Client: An arginine on one helix of ribonuclease VapC stands out at this site, with an 87-residue minibinder gathered around it.

The target sequence is: MIVLDASVVIAHLASSDPHHERATAFFRARAADSFLMHSLTLTEVLVGPIRVGRGEAAAHTMTSLGIAEWAPPAQSAARLARIRVESGLKLPDCCVLDAALSTSAPLATLDVRLRHAAREAGVEVIDFG

The starting design is: SVEAMIEAIVTSAASGNREEAARVAEELMEFLRRQEFVPEPSLEEVADVIEKIIYTPIENPDDAYIPLKRIAFKALKEAERRRRAAQ

Predicted starting complex, target first:
Amino acid sequence: MIVLDASVVIAHLASSDPHHERATAFFRARAADSFLMHSLTLTEVLVGPIRVGRGEAAAHTMTSLGIAEWAPPAQSAARLARIRVESGLKLPDCCVLDAALSTSAPLATLDVRLRHAAREAGVEVIDFG
Amino acid sequence: SVEAMIEAIVTSAASGNREEAARVAEELMEFLRRQEFVPEPSLEEVADVIEKIIYTPIENPDDAYIPLKRIAFKALKEAERRRRAAQ
């Protein structure tokens, strides 16, 4: 079980992304793993595809990659507020970290700030190489 | 290896070589059949994914490789779990 941020998924979905090959290699190597995305993080990934009429195709791709939605349990506002205060992250990144902390799962991200904050919070961070 | 068979299925299908893709797919299916008790994912589910790969145009090979590896390796992990439970 691995929690993903938007950067990893967007990089895989967009062939022109500077990190496309790294993100695709990650999904190839870990194809049998289960992945989780916070509801807001999944929303961030889907906005672009929906805008151009490809929302259903993008959602199918997410399922085919093994990505499941993680809906935060009760009292998520308090947890997110604590994470924001302790980490200084923007709220979308706080959601990613909340999912990793709540599930005790490692985190995969291409974002340097999120990587450092996750390590400071005791979350294992997957290295892309 | 299983990964090599998956790569060969996808590469052959992407190049339009349906006969070669089907030949390697049968090798993969035979390997999976030799595993004890693979009820989920079932071998029928694996075969359905392979059929879609062979008979649906592929724009990006990774869009076929990742799902096929995912289902094949889930079947292998389940077979291993059941073998351990039976010992």

How do they meet?

Consultant: That arginine is target R28. It forms salt bridges with binder E7, on helix 1, and D62, on helix 4, which also rests against target T24. Helix 4 supplies the other contacts too. Y65 lies against target R28, and I66 against target F27, R28 and L65. K69 hydrogen-bonds to the target backbone at R28, and R70 at A31 and D33. Both touch target A31, and R70 also meets target G66. These structures, like every change in binding we discuss, come from computation rather than measurement.

Client: What happens in the first trial, with V2->I on helix 1 and D63->N on helix 4?

Consultant: Predicted binding is essentially unchanged, so the starting design stays. Neither position holds a lasting contact before or after. Elsewhere, binder F73 and K77 pick up target A32, while R70 loses its hydrogen bond to the backbone of target A31.

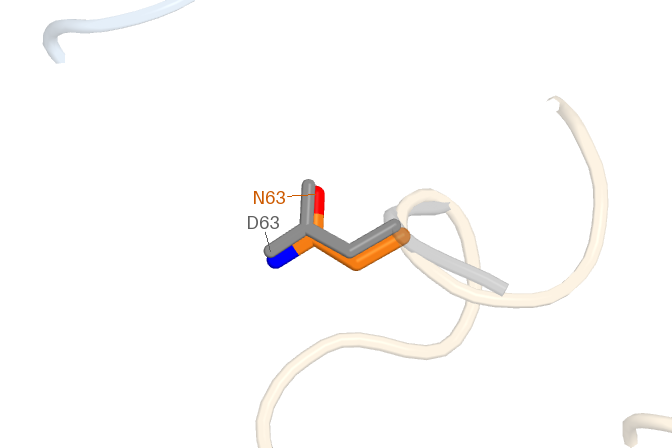
Binder D63->N, with the old side chain gray and the new one orange; target residues, blue in close-ups, are too distant to appear here. Throughout, dashed lines are the polar contacts of just the one model drawn; a bond that most other predictions lack is treated as absent in the text.

Client: And V49->L on helix 3 with P67->E on helix 4?

Consultant: Predicted binding is greatly improved, and both mutations carry forward. P67 only grazes target S64, whereas E67 settles against it, and binder D63 gains a hydrogen bond to target H12. Position 49 stays off the interface. Removing a proline may let helix 4 sit better, though the pairing prevents crediting either mutation alone.

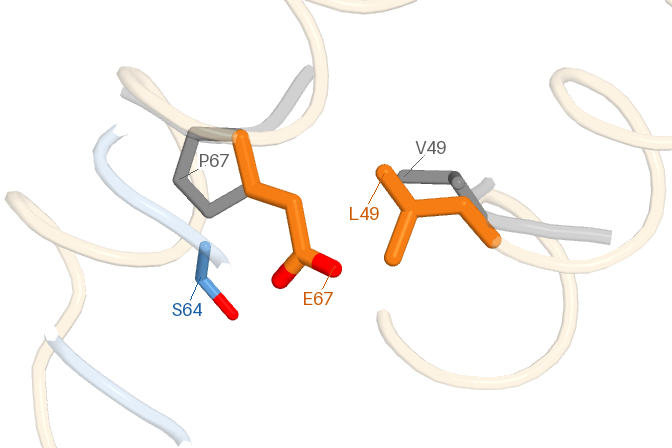
Binder P67->E and V49->L, with target S64.

Client: What about D62->V and D63->V?

Consultant: The predicted effect is strongly negative. No reliable bound arrangement emerges, so the new contacts are unknown. Valine can reproduce neither D62's salt bridge to target R28 nor D63's hydrogen bond to target H12, which plausibly explains the loss.

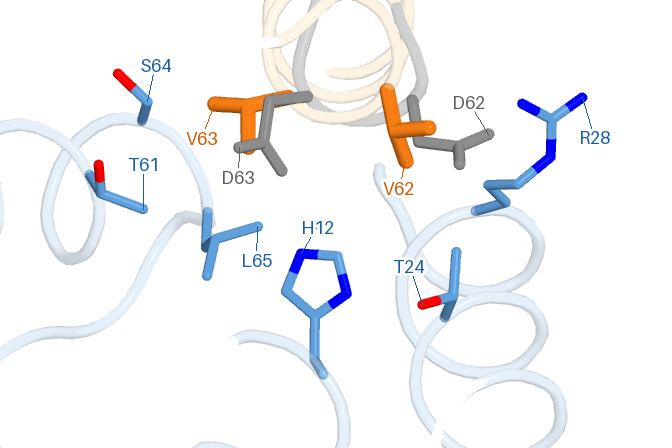
Binder D63->V and D62->V, with target H12, T24 and R28.

Client: Suppose helix 4 takes D63->R, I66->V and F73->V.

Consultant: Predicted binding is sharply reduced, and the binder's placement becomes uncertain. In the best design so far, D63 bonds to target H12, I66 nestles against target F27, R28 and L65, and F73 covers target A32. Two smaller hydrophobic side chains may leave gaps, and arginine may be too long beside the histidine.

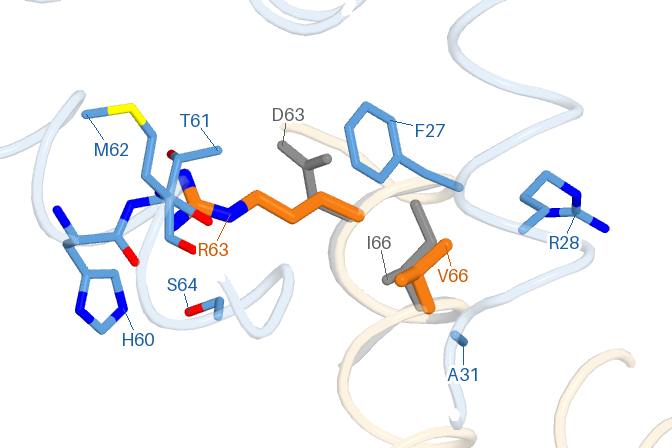
Binder I66->V and D63->R, overlaid on the earlier pose, with target F27, R28, H60 and T61.

Client: How do E59->W, in a loop, D63->T and R70->V fare?

Consultant: They have a large negative predicted effect, with no dependable complex to inspect. E59 has no steady partner to lose, but D63 engages target H12, and R70 lies against target A31 and G66. Short, branched replacements might miss those contacts, and they also suit a helix poorly.

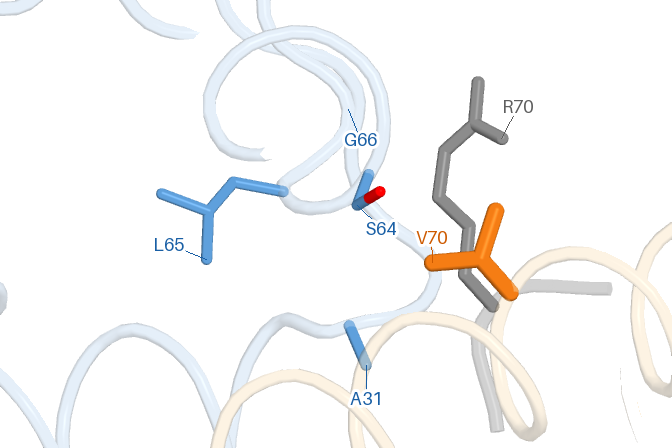
Binder R70->V, with target A31, S64, L65 and G66.

Client: What comes of A4->E on helix 1 with D63->N?

Consultant: Predicted binding is improved, making this the best design so far. N63 keeps the hydrogen bond to target H12, using a neutral amide shaped much like aspartate. Position 4 makes no steady contact either way. The contacts don't explain the gain, and the earlier pair containing D63->N makes no clear difference.

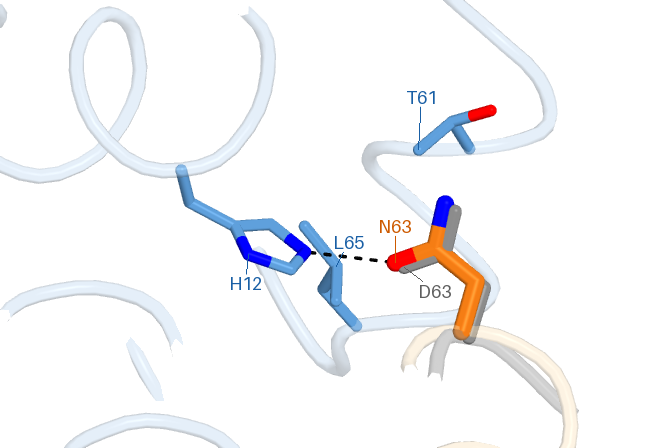
Binder D63->N, with target H12, T61 and L65.

Client: And P41->S on helix 3, with A64->T and K77->R on helix 4?

Consultant: The predicted effect is about neutral, and none is kept. R77 bonds to the backbone of target A32 just as K77 does, suggesting that either long, basic donor can serve. Binder positions 41 and 64 remain without a steady partner.

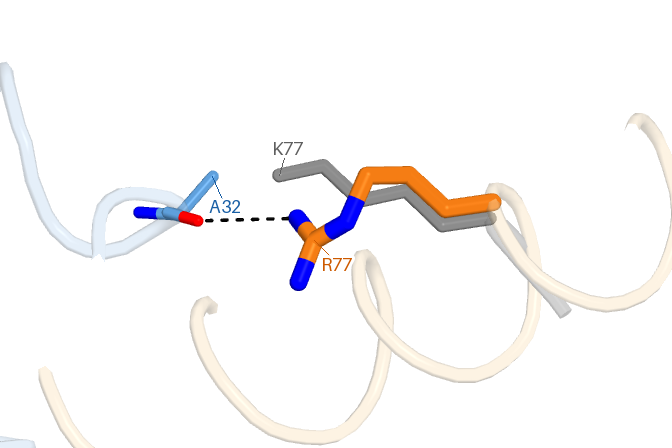
Binder K77->R, with target A32.

Client: What does the trial of E7->K, K52->A and N63->H show?

Consultant: Predicted binding is much reduced, and the modelled placement is unreliable. Lysine puts a positive charge where E7 pairs with target R28, so repulsion is a reasonable suspect. But histidine may also upset N63's bond to target H12, and alanine shortens K52, on helix 3, which brushes target H60.

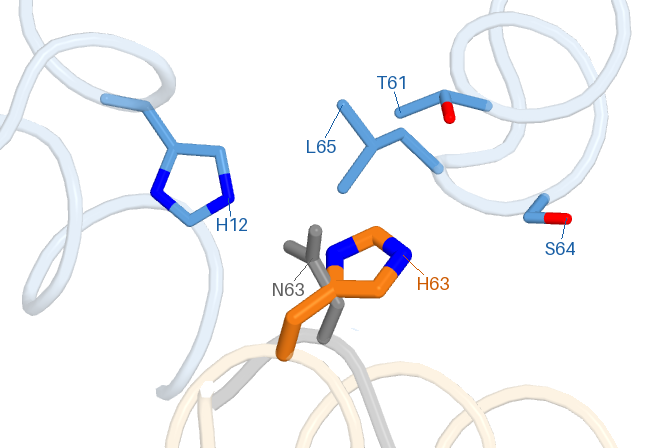
Binder N63->H, with target H12, T61, S64 and L65.

Client: What about E36->P in a loop, with P41->S and E44->R on helix 3?

Consultant: The predicted effect is positive, and all three join the best design so far. None steadily touches the target before or after, and binder R70 loses its contact with target A31, so the interface offers no explanation. Adding proline to a loop and removing one from a helix might favor the bound shape.

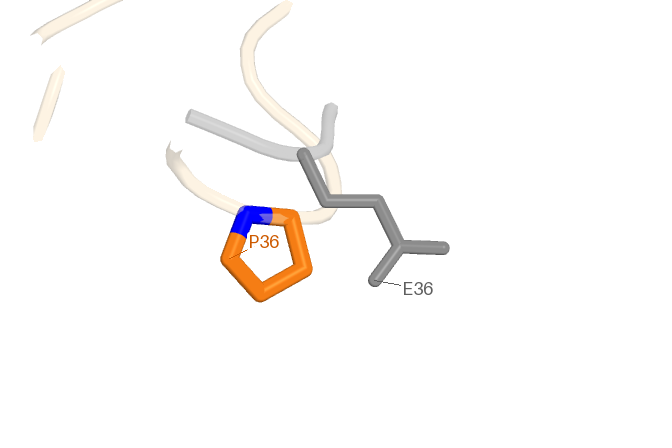
Binder E36->P, with no target residue near enough to draw.

Client: How about Y65->Q and E67->R?

Consultant: Predicted binding is greatly reduced, leaving no trustworthy view of the new contacts. Glutamine lacks the flat ring that Y65 lays against target R28, and arginine reverses the charge resting on target S64. Either could be responsible.

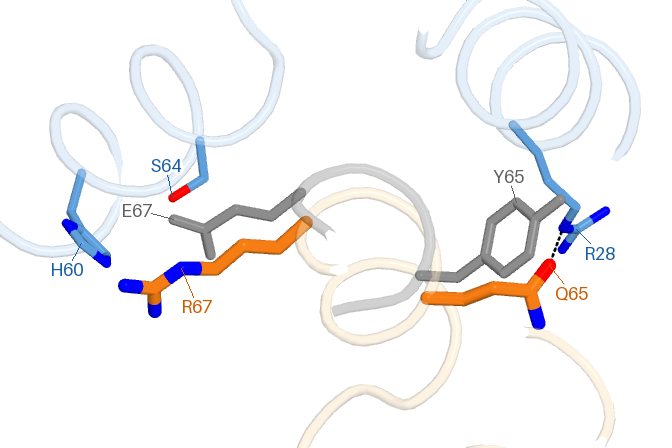
Binder Y65->Q and E67->R, with target R28, H60 and S64.

Client: And I66->W with F73->M?

Consultant: The predicted effect is heavily negative, and the binder finds no convincing position. I66 now fits among target F27, R28, A31 and L65, where tryptophan is probably too bulky. Replacing the F73 ring over target A32 may add to the cost.

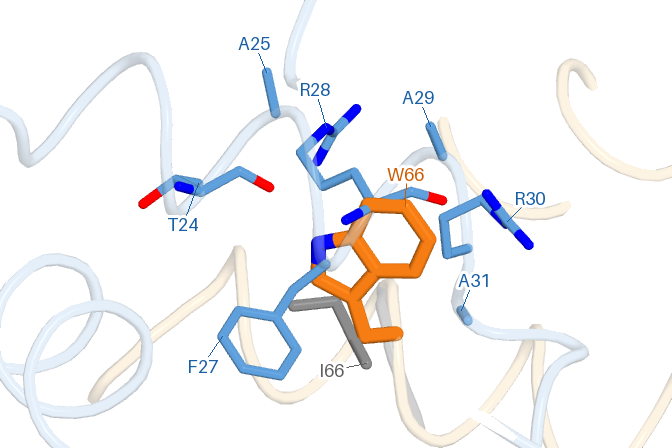
Binder I66->W, superimposed on the earlier pose, with target F27, R28 and A31.

Client: What follows from E67->T and R70->T?

Consultant: Predicted binding is markedly reduced. T67 only skims target S64, where E67 makes fuller contact. R70 at this stage bonds to the backbone of target T63 and S64 and leans on target G66; T70 bonds to the backbone of target A31 instead. The shorter side chains seem to loosen the hold around target S64.

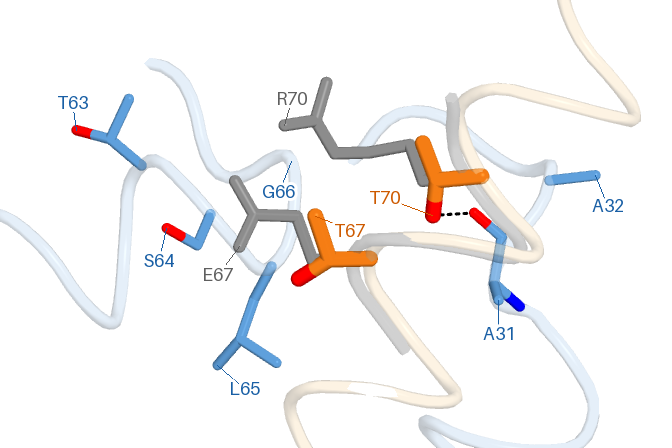
Binder R70->T and E67->T, with target A31, T63, S64 and G66.

Client: What about N63->T and I66->F?

Consultant: That pair has a strongly negative predicted effect, with the bound geometry unresolved. Phenylalanine is hydrophobic like I66, but its ring may not fit beside target F27 and L65. Threonine may also fall short of target H12, which N63 reaches.

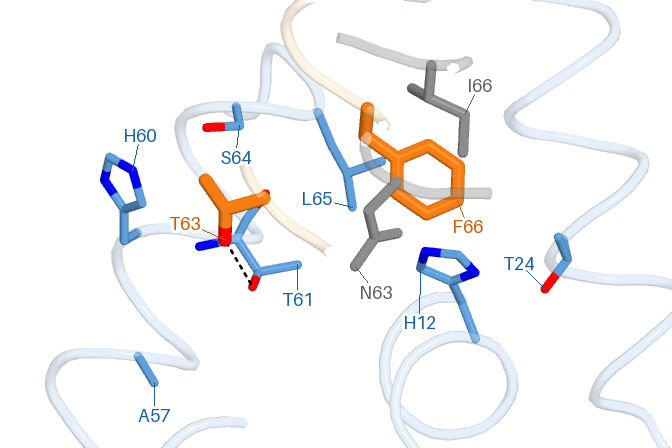
Binder I66->F and N63->T, with target H12, T24, T61 and L65.

Client: How does D62->Y do alongside Y65->G?

Consultant: Predicted binding is severely reduced, and no credible complex forms in the model. Target R28 loses both D62's charge and Y65's ring, and a tyrosine at binder position 62 apparently cannot compensate. Glycine may weaken helix 4 as well.

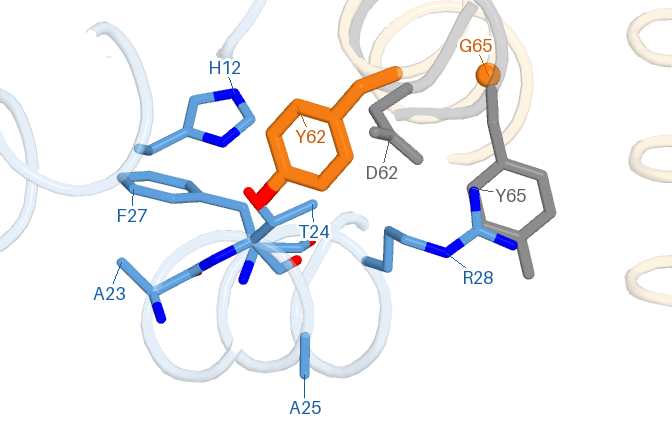
Binder D62->Y and Y65->G, placed on the earlier pose, with target T24, F27 and R28.

Client: And R18->K on helix 2, with P36->E and F73->M?

Consultant: Predicted binding is reduced. M73 still touches target A32, and binder positions 18 and 36 stay off the interface. However, I66 loses target A31, and K69 its bond to the backbone of target A29. Losing the ring or the loop proline could shift the fit. This milder decline suggests that I66->W does much of the damage in its earlier pairing with F73->M.

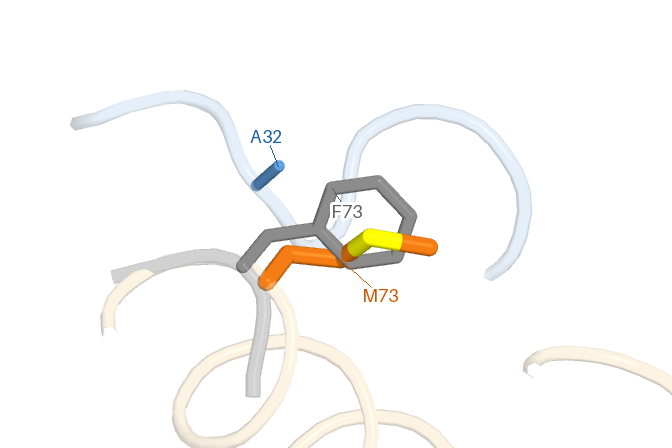
Binder F73->M, with target A32.

Client: What happens with N63->D and Y65->A?

Consultant: The predicted effect is very negative, and the binder cannot be placed with confidence. Aspartate at position 63 bonds to target H12 in earlier designs, just as asparagine does. Suspicion therefore falls mainly on alanine, whose methyl group cannot cover target R28 as tyrosine can.

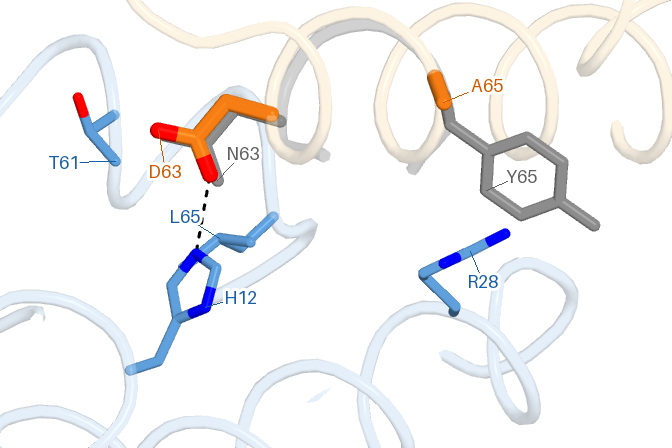
Binder N63->D and Y65->A, with target H12, R28, T61 and L65.

Client: How about E67->T with K69->D?

Consultant: Predicted binding is far lower. K69 donates hydrogen bonds to the backbone of target R28 and A29, whereas D69 makes neither and hardly reaches target A31. Carbonyl oxygens at a helix end generally favor a positive neighbor, so aspartate looks ill suited. T67 keeps contact with target S64, but I66 loses target A31, and R70 moves from target S64 and G66 toward R30, A31 and D33.

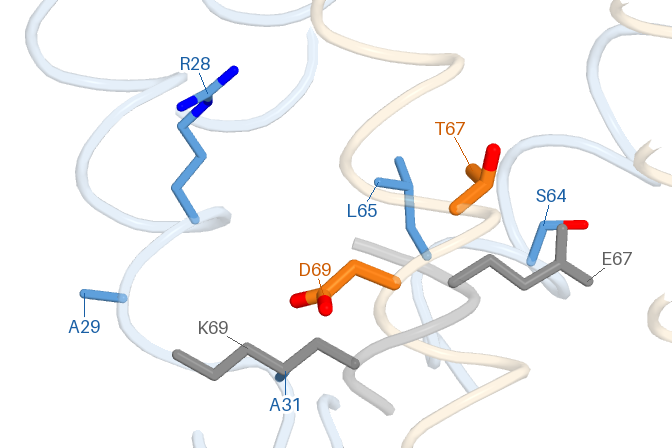
Binder K69->D and E67->T, with target R28, A29, A31 and S64.

Client: And E67->N, K69->R and K74->E, all on helix 4?

Consultant: Together they have a large negative predicted effect. N67 still meets target S64. R69 retains target A31 and the backbone bond to target R28, but lacks the one to A29. E74 faintly touches target A32, where K74 has no steady contact. Lysine may fit position 69 better, though these modest differences don't fully explain the drop.

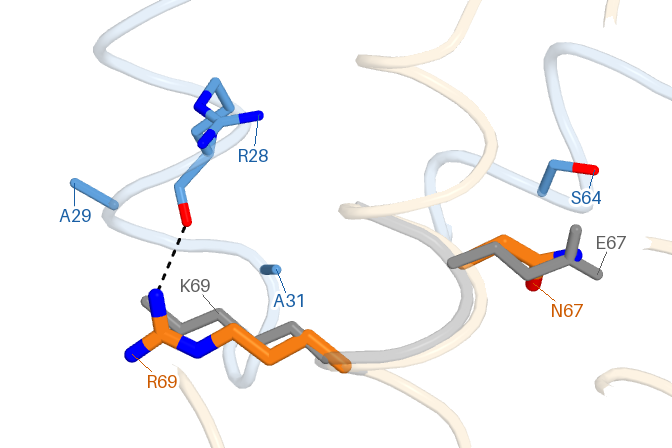
Binder K69->R and E67->N, with target R28, A29, A31 and S64.

Client: What do Y65->G and R70->N give?

Consultant: Predicted binding is steeply reduced, with no reliable placement. Glycine removes the ring beside target R28, and asparagine probably lacks R70's reach to the backbone of target T63 and S64. Their separate costs are unknown.

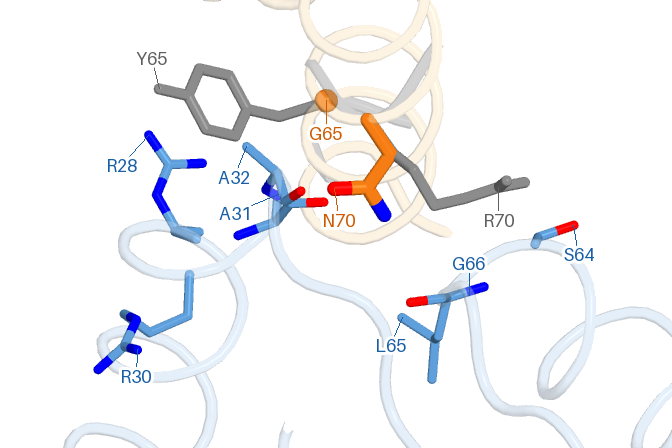
Binder R70->N and Y65->G, overlaid on the earlier pose, with target R28, A31, S64 and G66.

Client: Which design comes out best overall?

Consultant: The one carrying A4->E, E36->P, P41->S, E44->R, V49->L, D63->N and P67->E. Its predicted binding is greatly improved over the start, and its interface is modelled with confidence.

Its sequence is: SVEEMIEAIVTSAASGNREEAARVAEELMEFLRRQPFVPESSLREVADLIEKIIYTPIENPDNAYIELKRIAFKALKEAERRRRAAQ

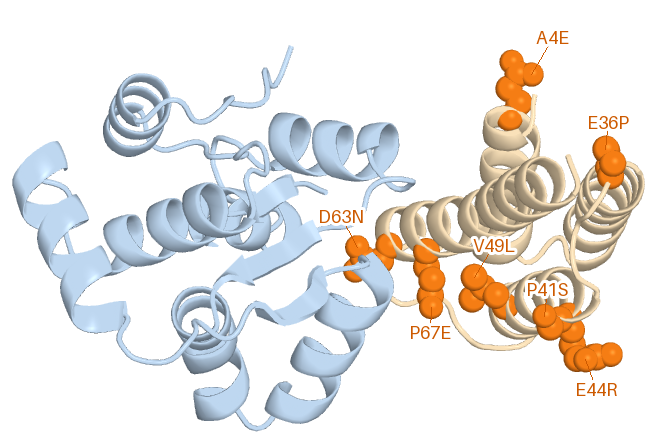
The whole final complex, with the target pale blue, the binder pale orange and side chains that differ from the start as orange spheres.

Client: So what does this target want from a binder?

Consultant: The predictions favor a helix that spans the target's R28 and S64 regions. Around target R28, they favor acidic side chains at binder positions 7 and 62, tyrosine at 65, and a medium-sized hydrophobic isoleucine at 66, which also meets target F27, A31 and L65. Asparagine or aspartate at binder position 63 suits target H12, and glutamate at 67 suits target S64.

The target's exposed backbone is best served in these models by long, basic donors: binder K69 for target R28 and A29, R70 for target T63 and S64, and lysine or arginine at 77 for target A32, which binder F73 also covers.

The predictions disfavor reversing the charge at binder positions 7, 67 or 69, losing the acid at 62 or the ring at 65, shrinking or enlarging I66, shortening R70, and keeping proline at 67. Since every trial combines mutations, each of these preferences remains an inference.